Scientist: The target is a TusA-related sulfurtransferase from Marinicella, possibly just one domain of it: MAMNKQTTHHIDATDLLCPVPLMMLKQAMQALSPAEQLTILVTDVHAELDFEIWCERFGHGLELTRVNDHSWLFTVTKGKAQ

The starting nanobody, numbered sequentially along its chain, is: QVKLQESGGGLVQPGGSLRLSCASSVPDFRNYGFGWYRQAPGKQRELVAGILWDGDIFYADSVKGRFTISRDDAKNTVFLQMNSLTTEDTAVYYCNAVLVRGFSATQYWGQGTQVTVSS

Backbone model:
């Protein structure tokens, strides 16, 4: 069955350079409750490291869920508040 | 309507310094992230330094310890202090402003200022 749109959001950050994809992820995560997810698609090779560092620091889940030619799709899961 | 205007570029000898400025007319300046990017002939545009609305600062590895980005929210201006310049720093430097709302971003770019490091 299709997921509820209200609980899944997608960020298209293709063709954006460091640190813009992380800026978008940071802002979008403020709107999520714990356990909610979003996806973010990037083409910048630095994005994975930026996301790993930030997600580890703030307790969020990060999973690379699709690799295509020159693009990477991440699923990010909101961790516990504070 | 939004304008970013770079200044402070020019010709400088290796080992010298320059200070770039970016005057901005963006509304609500404090809510923007800003960056300096550069592009040398035949190369892709690359990040030099970024400063986000939350205070996070980013530098390219090639400029760490030599360049300093800063912002003056009262004057709507972003700066790049460039020390210990080498010929590899020769490029057009562009100011960039980013506003993120919801799940999208709006970017503005300046026209660029030339920095030439040559003896």
């Amino acid at each position: 069955m299709a997921m509820n749109k209200q609980t899944t959001h997608h960020i298209d950050a293709t063709d954006l350079l460091c640190p813009v994809p992380l800026m978008m992820l940071k802002q979008a995560m403020q709107a999520l409750s714990p356990a909610e997810q979003l996806t973010i698609l990037v083409t910048d090779v630095h994005a994975e490291l930026d996301f790993e560092i930030w997600c580890e620091r703030f307790g969020h889940g990060l999973e690379l869920t699709r690799v295509n030619d020159h693009s990477w799709l991440f699923t990010v899961t909101k961790g516990k508040a504070q | 309507q939004v304008k970013l205007q770079e200044s402070g570029g020019g010709l400088v000898q290796p080992g010298g310094s320059l200070r770039l400025s970016c005057a901005s007319s963006v509304p609500d300046f404090r809510n923007y992230g800003f960056g300096w990017y550069r592009q040398a002939p035949g190369k892709q545009r690359e990040l030099v330094a970024g400063i986000l609305w939350d205070g996070d600062i980013f530098y390219a590895d090639s400029v760490k310890g030599r360049f300093t980005i800063s912002r003056d929210d009262a004057k709507n201006t972003v700066f790049l202090q460039m020390n210990s310049l080498t010929t590899e720093d020769t490029a057009v430097y562009y100011c960039n402003a980013v506003l993120v709302r919801g799940f999208s971003a709006t970017q503005y770019w300046g026209q660029g200022t030339q920095v030439t490091v040559s003896s």

Colleague: All structures and binding effects here are predicted by computer, not measured.

Scientist: The first step is S104R, in CDR3. Does the variant still hold onto the target as well as before?

Colleague: Yes, about as well, by prediction. Serine only grazes the target's M24, and arginine does the same, so the added length and charge find no new partner. The starting design remains the baseline.

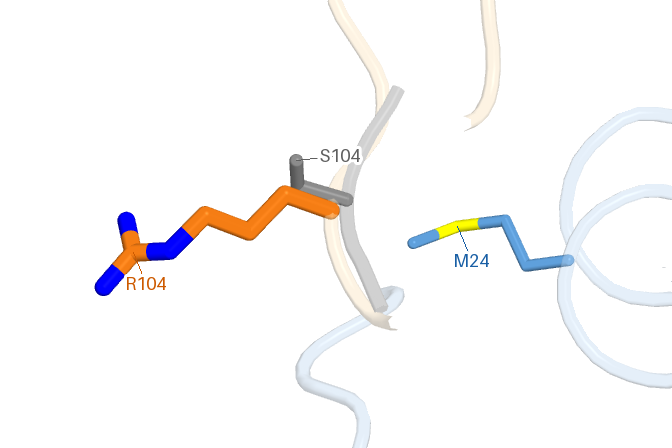
S104R beside the target's M24, with the old side chain gray, the new one orange and target residues blue. These views use one predicted model apiece and draw its polar contacts as dashes; the text follows the consensus of the predictions, so the two can differ.

Scientist: Is G33Y, in CDR1, bad news for binding?

Colleague: No, predicted binding rises sharply. Glycine hardly reaches the target's M23, whereas tyrosine packs against its P19 and V20, probably covering a nonpolar patch that glycine leaves open. Elsewhere, the binder's Q107 gains a hydrogen bond to the backbone of target D15 and its W109 meets target L17, although its V100 leaves target Q27. This becomes the baseline.

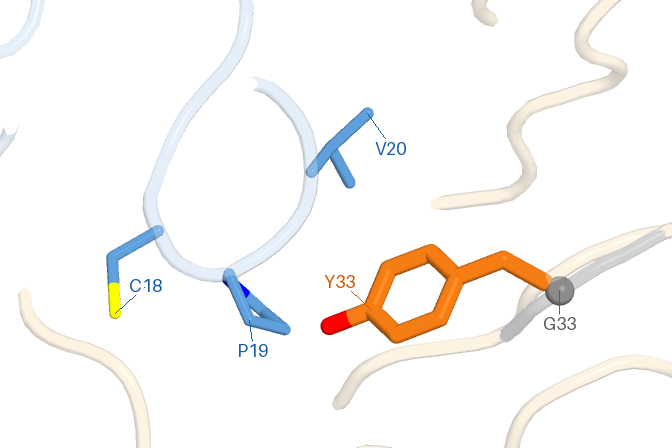
G33Y with target C18, P19 and V20, the old binder laid onto the new pose.

Scientist: Tell me what Q107N, in CDR3, does to affinity.

Colleague: It lowers the predicted affinity. Both side chains rest on the target's L16, but only glutamine hydrogen-bonds to the backbone of its D15. Asparagine offers the same amide on a chain one carbon shorter, which probably leaves it out of reach. Glutamine stays.

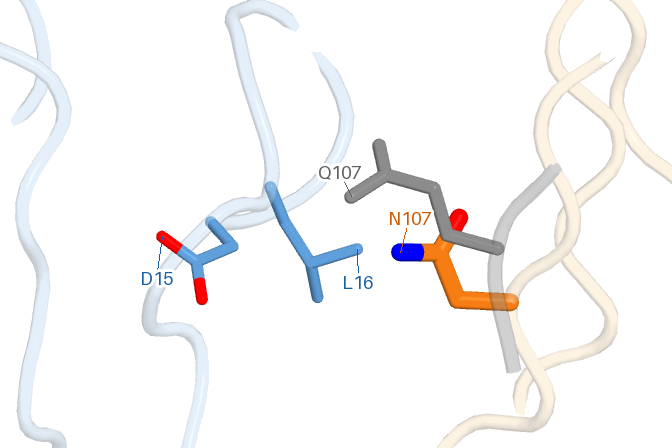
Q107N next to target D15 and L16.

Scientist: With F103R and S104K together in CDR3, does the binder hold on as well?

Colleague: No, it is expected to hold less well. Phenylalanine packs against the target's H9 and I11, on a strand, and A28, on a helix. Arginine lies along target H9, H10 and I11 and hydrogen-bonds to H9, but loses A28. Lysine at 104, like serine, only brushes target M24. Losing a ring that spans strand and helix may be the cost, though the replacements aren't separated. Neither is kept.

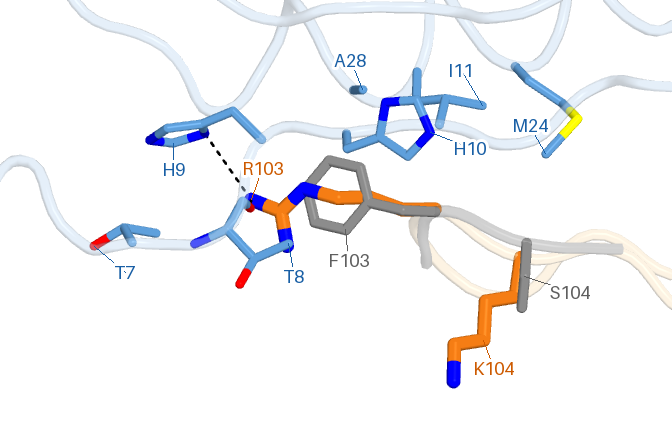
F103R and S104K near target residues including H9, H10, I11, M24 and A28.

Scientist: Are L52E in CDR2 and A105I in CDR3 bad news for binding?

Colleague: Yes, predicted binding suffers. Glutamate packs on the target's M23 as leucine does, and isoleucine adds target L16 to alanine's contact with M24. The binder's V100 regains target Q27, but its Q107 loses target D15 and L16, and its W109 loses target L17. The branched isoleucine may displace Q107 from L16, but either replacement could be responsible. The baseline stands.

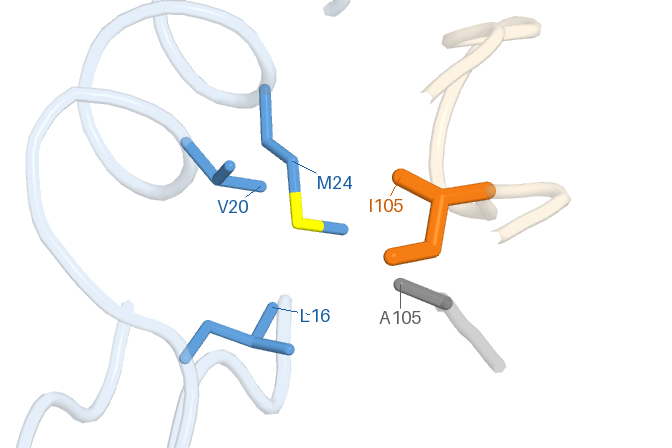
A105I among target L16, V20 and M24.

Scientist: What does V98E, in CDR3, do to affinity?

Colleague: It lowers it steeply in the prediction. Valine sits against the target's L16 and V20, both hydrophobic. With glutamate there is no reliable model of the complex, so I can't describe new contacts. Burying a carboxylate among those side chains would plausibly cost a lot, since it must shed water with no positive partner. Valine stays.

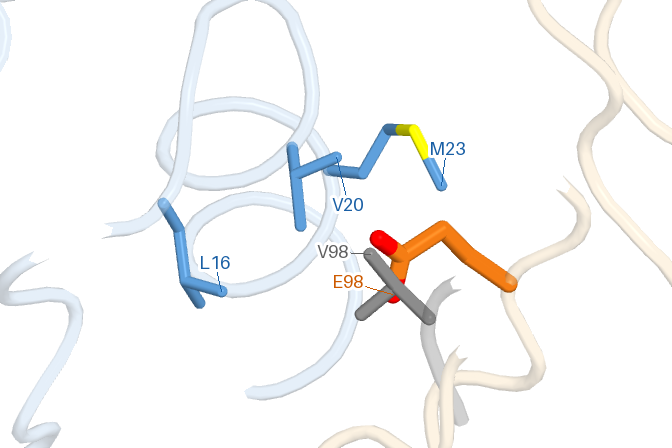
V98E with target L16, V20 and M23.

Scientist: Does a variant with Y33V and, in CDR2, F58R still hold on as well?

Colleague: No, it is predicted to hold far less well. In the baseline both rings rest on the target's P19, and the tyrosine also covers its V20. The variant has no trustworthy docking position. Aromatic faces stack well against proline, so removing both may undo that arrangement, but I can't divide the blame. Both rings stay.

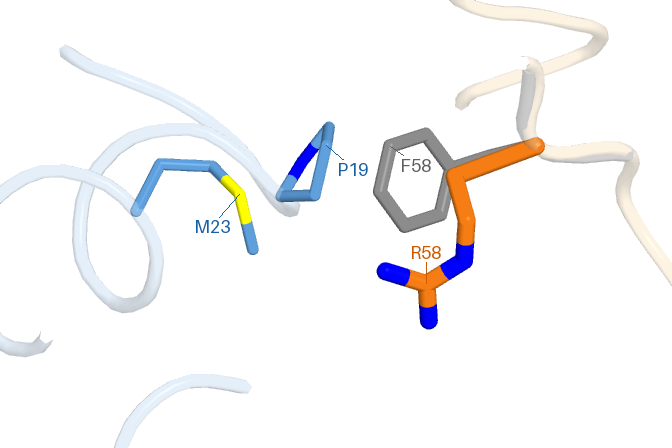
F58R near target P19 and M23, the variant laid onto the earlier design's pose.

Scientist: Is Y33W with S104D bad news?

Colleague: Yes, computed binding suffers badly. Tryptophan keeps tyrosine's contacts with target P19 and V20 and adds M23, while aspartate skims target M24 just as serine does. Those contacts don't explain the drop. The bulkier ring, the new negative charge or both could matter, and the pair is discarded.

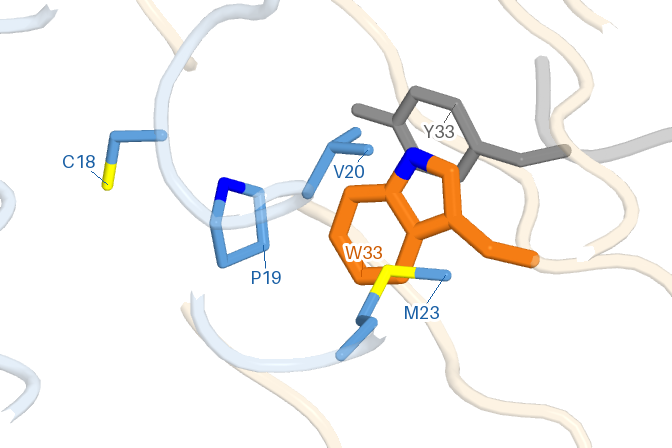
Y33W against target C18, P19, V20 and M23.

Scientist: Tell me what S104L does to affinity.

Colleague: It leaves the predicted affinity about the same. Leucine makes no more than serine's glancing contact with the target's M24. A hydrophobic side chain helps when it has something to bury against, and this position seems to offer little. The baseline is unchanged.

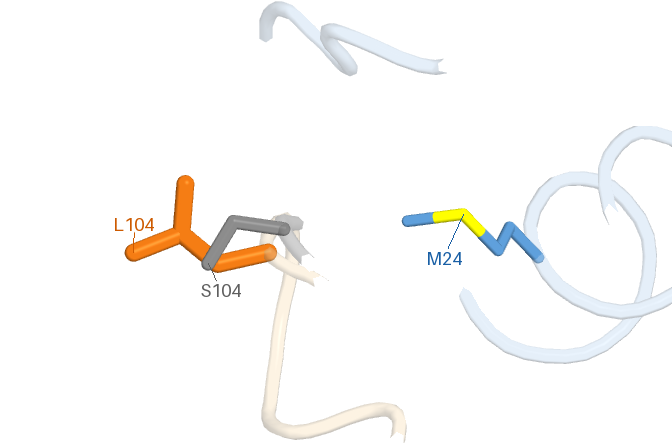
S104L beside target M24.

Scientist: Does the binder hold on as well with Y33H and F103Y?

Colleague: No, its modelled hold is far weaker. Histidine at 33 gives up the target's P19 and V20 and packs on M23 instead. Tyrosine at 103 keeps phenylalanine's contacts with target H9, I11 and A28, adds T8 and H10, and hydrogen-bonds to H9. Since the lost contacts belong to 33, I suspect the smaller, more polar histidine, though this step can't prove it. Neither carries forward.

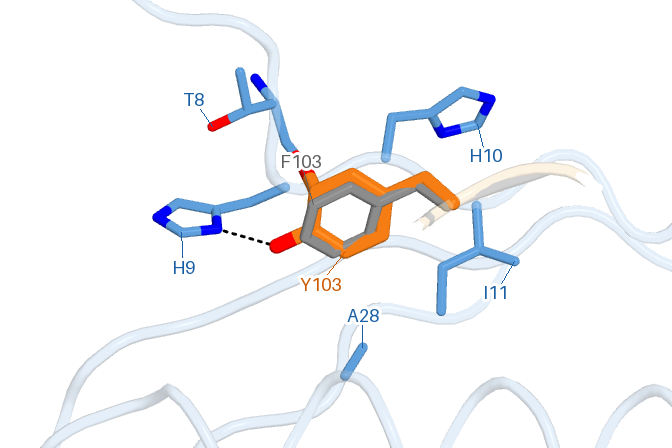
F103Y with target T8, H9, H10, I11 and A28.

Scientist: And Y32W, in CDR1, with F103Y: bad news for binding?

Colleague: No, good news: predicted binding rises. Neither tyrosine nor tryptophan at 32 touches the target steadily. Tyrosine at 103 retains the packing on target H9, I11 and A28, adds H10, and hydrogen-bonds to H9, while its backbone bonds to the backbone of target D12. A ring with a polar tip seems to suit this partly polar strand, although W32 could contribute indirectly by shaping CDR1. Both enter the baseline.

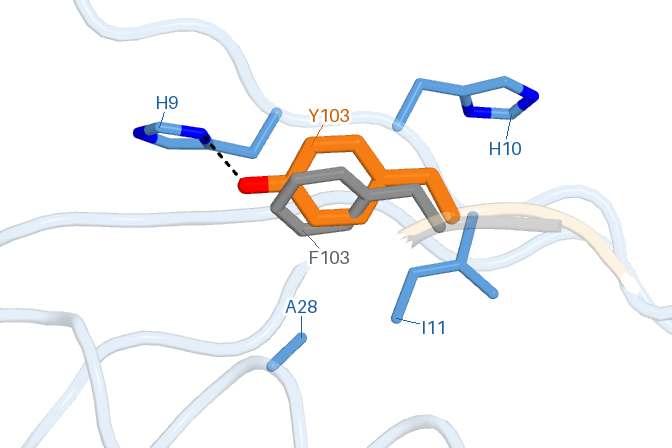
F103Y against target H9, H10, I11 and A28.

Scientist: What does S104T do to affinity?

Colleague: It leaves it essentially unchanged, by prediction. Serine now lightly touches the target's D12 and M24, and threonine brushes only M24. The extra methyl group finds no real packing, so the baseline keeps serine.

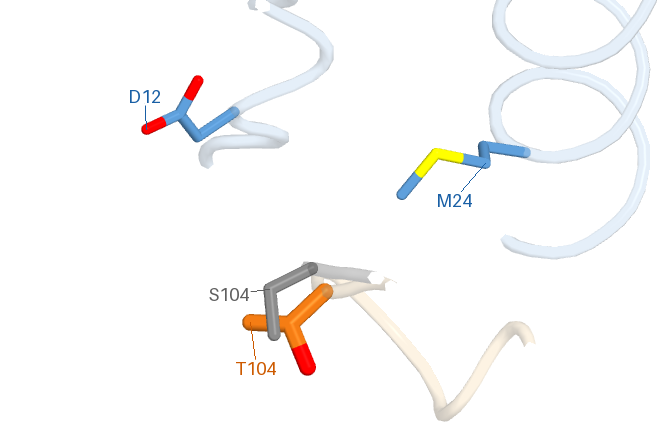
S104T near target D12 and M24.

Scientist: With Y33W on its own, does the binder hold on as well as before?

Colleague: No, it is predicted to hold less well. Tryptophan again covers the target's P19 and V20 and reaches M23, and the binder's W53 also gains contact with that methionine. So added contact doesn't guarantee a better design. The larger ring may fit less comfortably, though the contacts don't show why. Tyrosine stays.

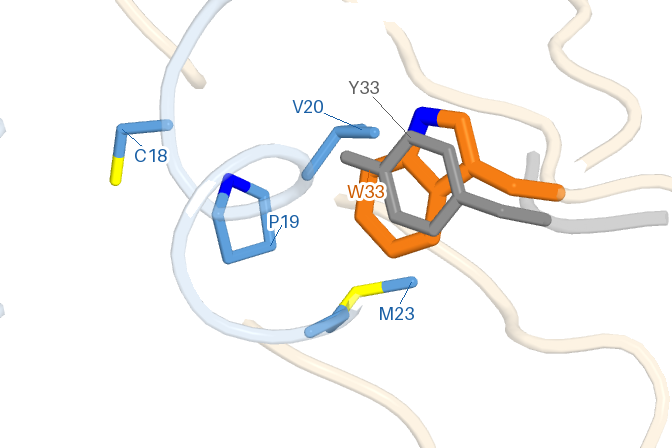
Y33W with target C18, P19, V20 and M23.

Scientist: Are Y103Q and A105P bad news for binding?

Colleague: Yes, expected binding falls a long way. Glutamine only skims the target's H9, H10 and D12, losing tyrosine's hydrogen bonds and its packing on I11 and A28. Proline keeps alanine's contacts with target L16 and M24, but it restricts the backbone and could distort CDR3. Either effect may contribute, and the baseline stands.

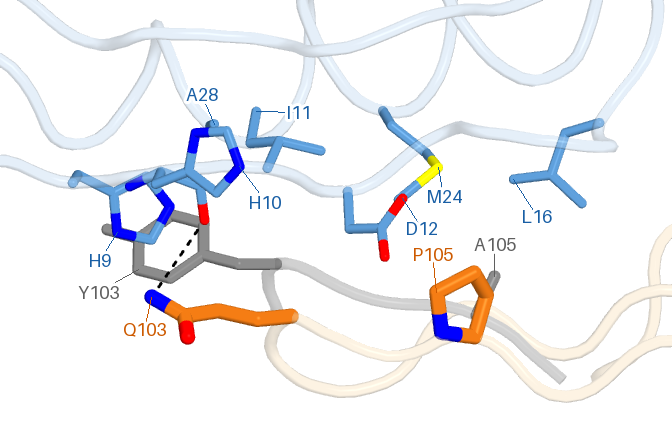
Y103Q and A105P with target H9, H10, I11, D12, L16, M24 and A28.

Scientist: Tell me what Y33I with Q107L does to affinity.

Colleague: It lowers the predicted affinity greatly. Isoleucine at 33 trades the target's P19 and V20 for M23. Leucine at 107 lies against target D15 and L16, but its side chain cannot make glutamine's hydrogen bond to the D15 backbone. Hydrophobic bulk apparently can't stand in for both the ring and the amide, though their separate costs are unknown. Neither replacement is kept.

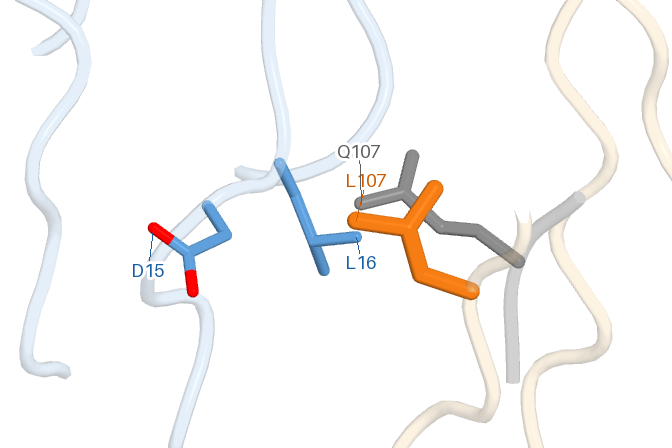
Q107L beside target D15 and L16.

Scientist: Does the variant with Y103L and A105W hold on as well?

Colleague: No, less well in the prediction. Leucine keeps the target's H9 and I11 but loses H10, A28 and tyrosine's hydrogen bonds. Tryptophan at 105 packs on target L16 and M24, as alanine does, and adds a hydrogen bond to the backbone of target D12. That bond may fail to repay what is lost at 103, or the large ring may carry its own cost. The baseline remains.

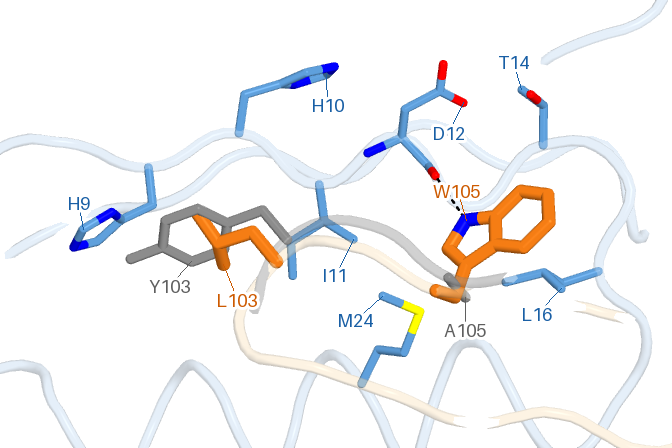
Y103L and A105W near target residues including H9, I11, D12, L16 and M24.

Scientist: Is L52D with S104T bad news for binding?

Colleague: No, predicted binding rises. Leucine at 52 packs on the target's M23, whereas aspartate hardly touches it, and the binder's Y33 and W53 now pack there instead. Threonine, like serine, just grazes target D12 and M24. S104T alone makes little difference on this same baseline, which points to L52D, by itself or in combination. Perhaps the shorter side chain makes room for the rings to reach the methionine. Both join the baseline.

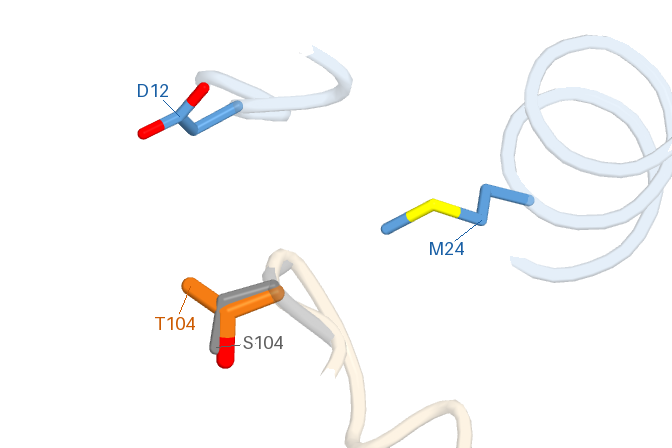
S104T next to target D12 and M24.

Scientist: What does Y33G do to affinity?

Colleague: It lowers the computed affinity. Tyrosine covers the target's P19, V20 and M23, while glycine makes no lasting contact. The binder's D52 and D54 gain salt bridges to target K26, and its L47 meets target C18. However, its Y103 and Q107 lose their hydrogen bonds to the backbone of target D12 and D15, and its A105 leaves target L16. The ring seems to steady the whole binding position in a way those salt bridges don't make up for. Tyrosine stays.

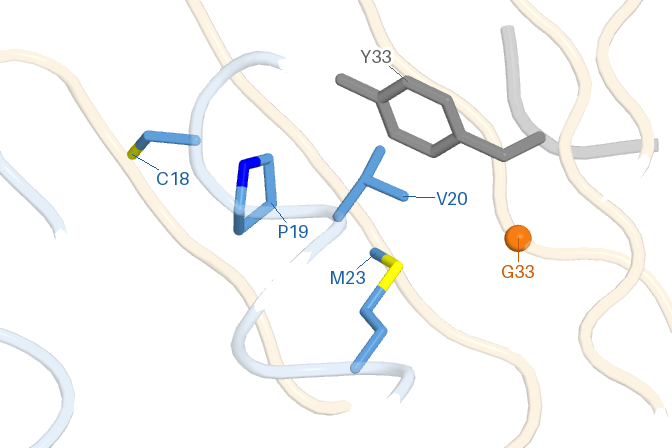
Y33G with target C18, P19, V20 and M23.

Scientist: Which design comes out best overall?

Colleague: The one carrying Y32W, G33Y, L52D, F103Y and S104T. It has a confidently modelled interface and is predicted to bind far better than the start: QVKLQESGGGLVQPGGSLRLSCASSVPDFRNWYFGWYRQAPGKQRELVAGIDWDGDIFYADSVKGRFTISRDDAKNTVFLQMNSLTTEDTAVYYCNAVLVRGYTATQYWGQGTQVTVSS

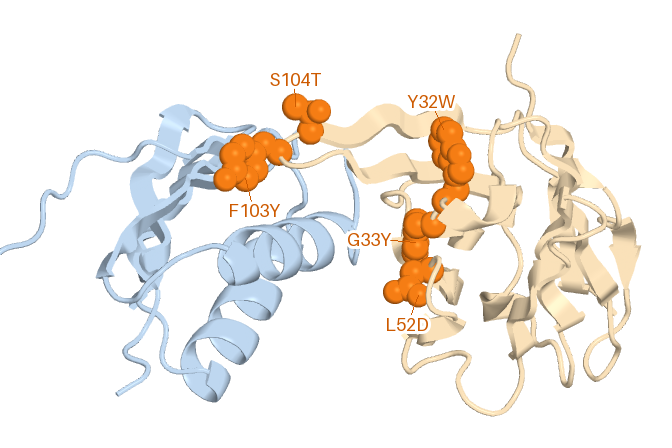
The whole final complex, with the target pale blue, the binder pale orange and side chains that differ from the start as orange spheres.

Scientist: So what does this target want from a binder?

Colleague: The predictions favor aromatic cover over its P19, V20 and M23. Tyrosine at binder position 33 does this best among the residues tried, alongside the binder's F58 and W53 and a short aspartate at 52. Along the target's H9 to D12 and across to A28, they favor a ring at binder position 103, with tyrosine adding hydrogen bonds. Glutamine at 107 has the reach to bond to the backbone of target D15.

Between these sites, the binder's small nonpolar V98, V100 and A105 meet target L16, V20 and M24. Framework residues take part too: the binder's Y37, R45 and W109 pack on target L17, Y37 hydrogen-bonds to the backbone of target C18, and binder L47 rests on target P19. Binder position 104 accepts arginine, leucine or threonine with little predicted change.

The predictions argue against glutamate at binder position 98, a shorter amide at 107, and either removing or enlarging the ring at 33. Variants with no ring at 103, or with something larger than alanine at 105, also fare worse, though those replacements only ever appear in pairs.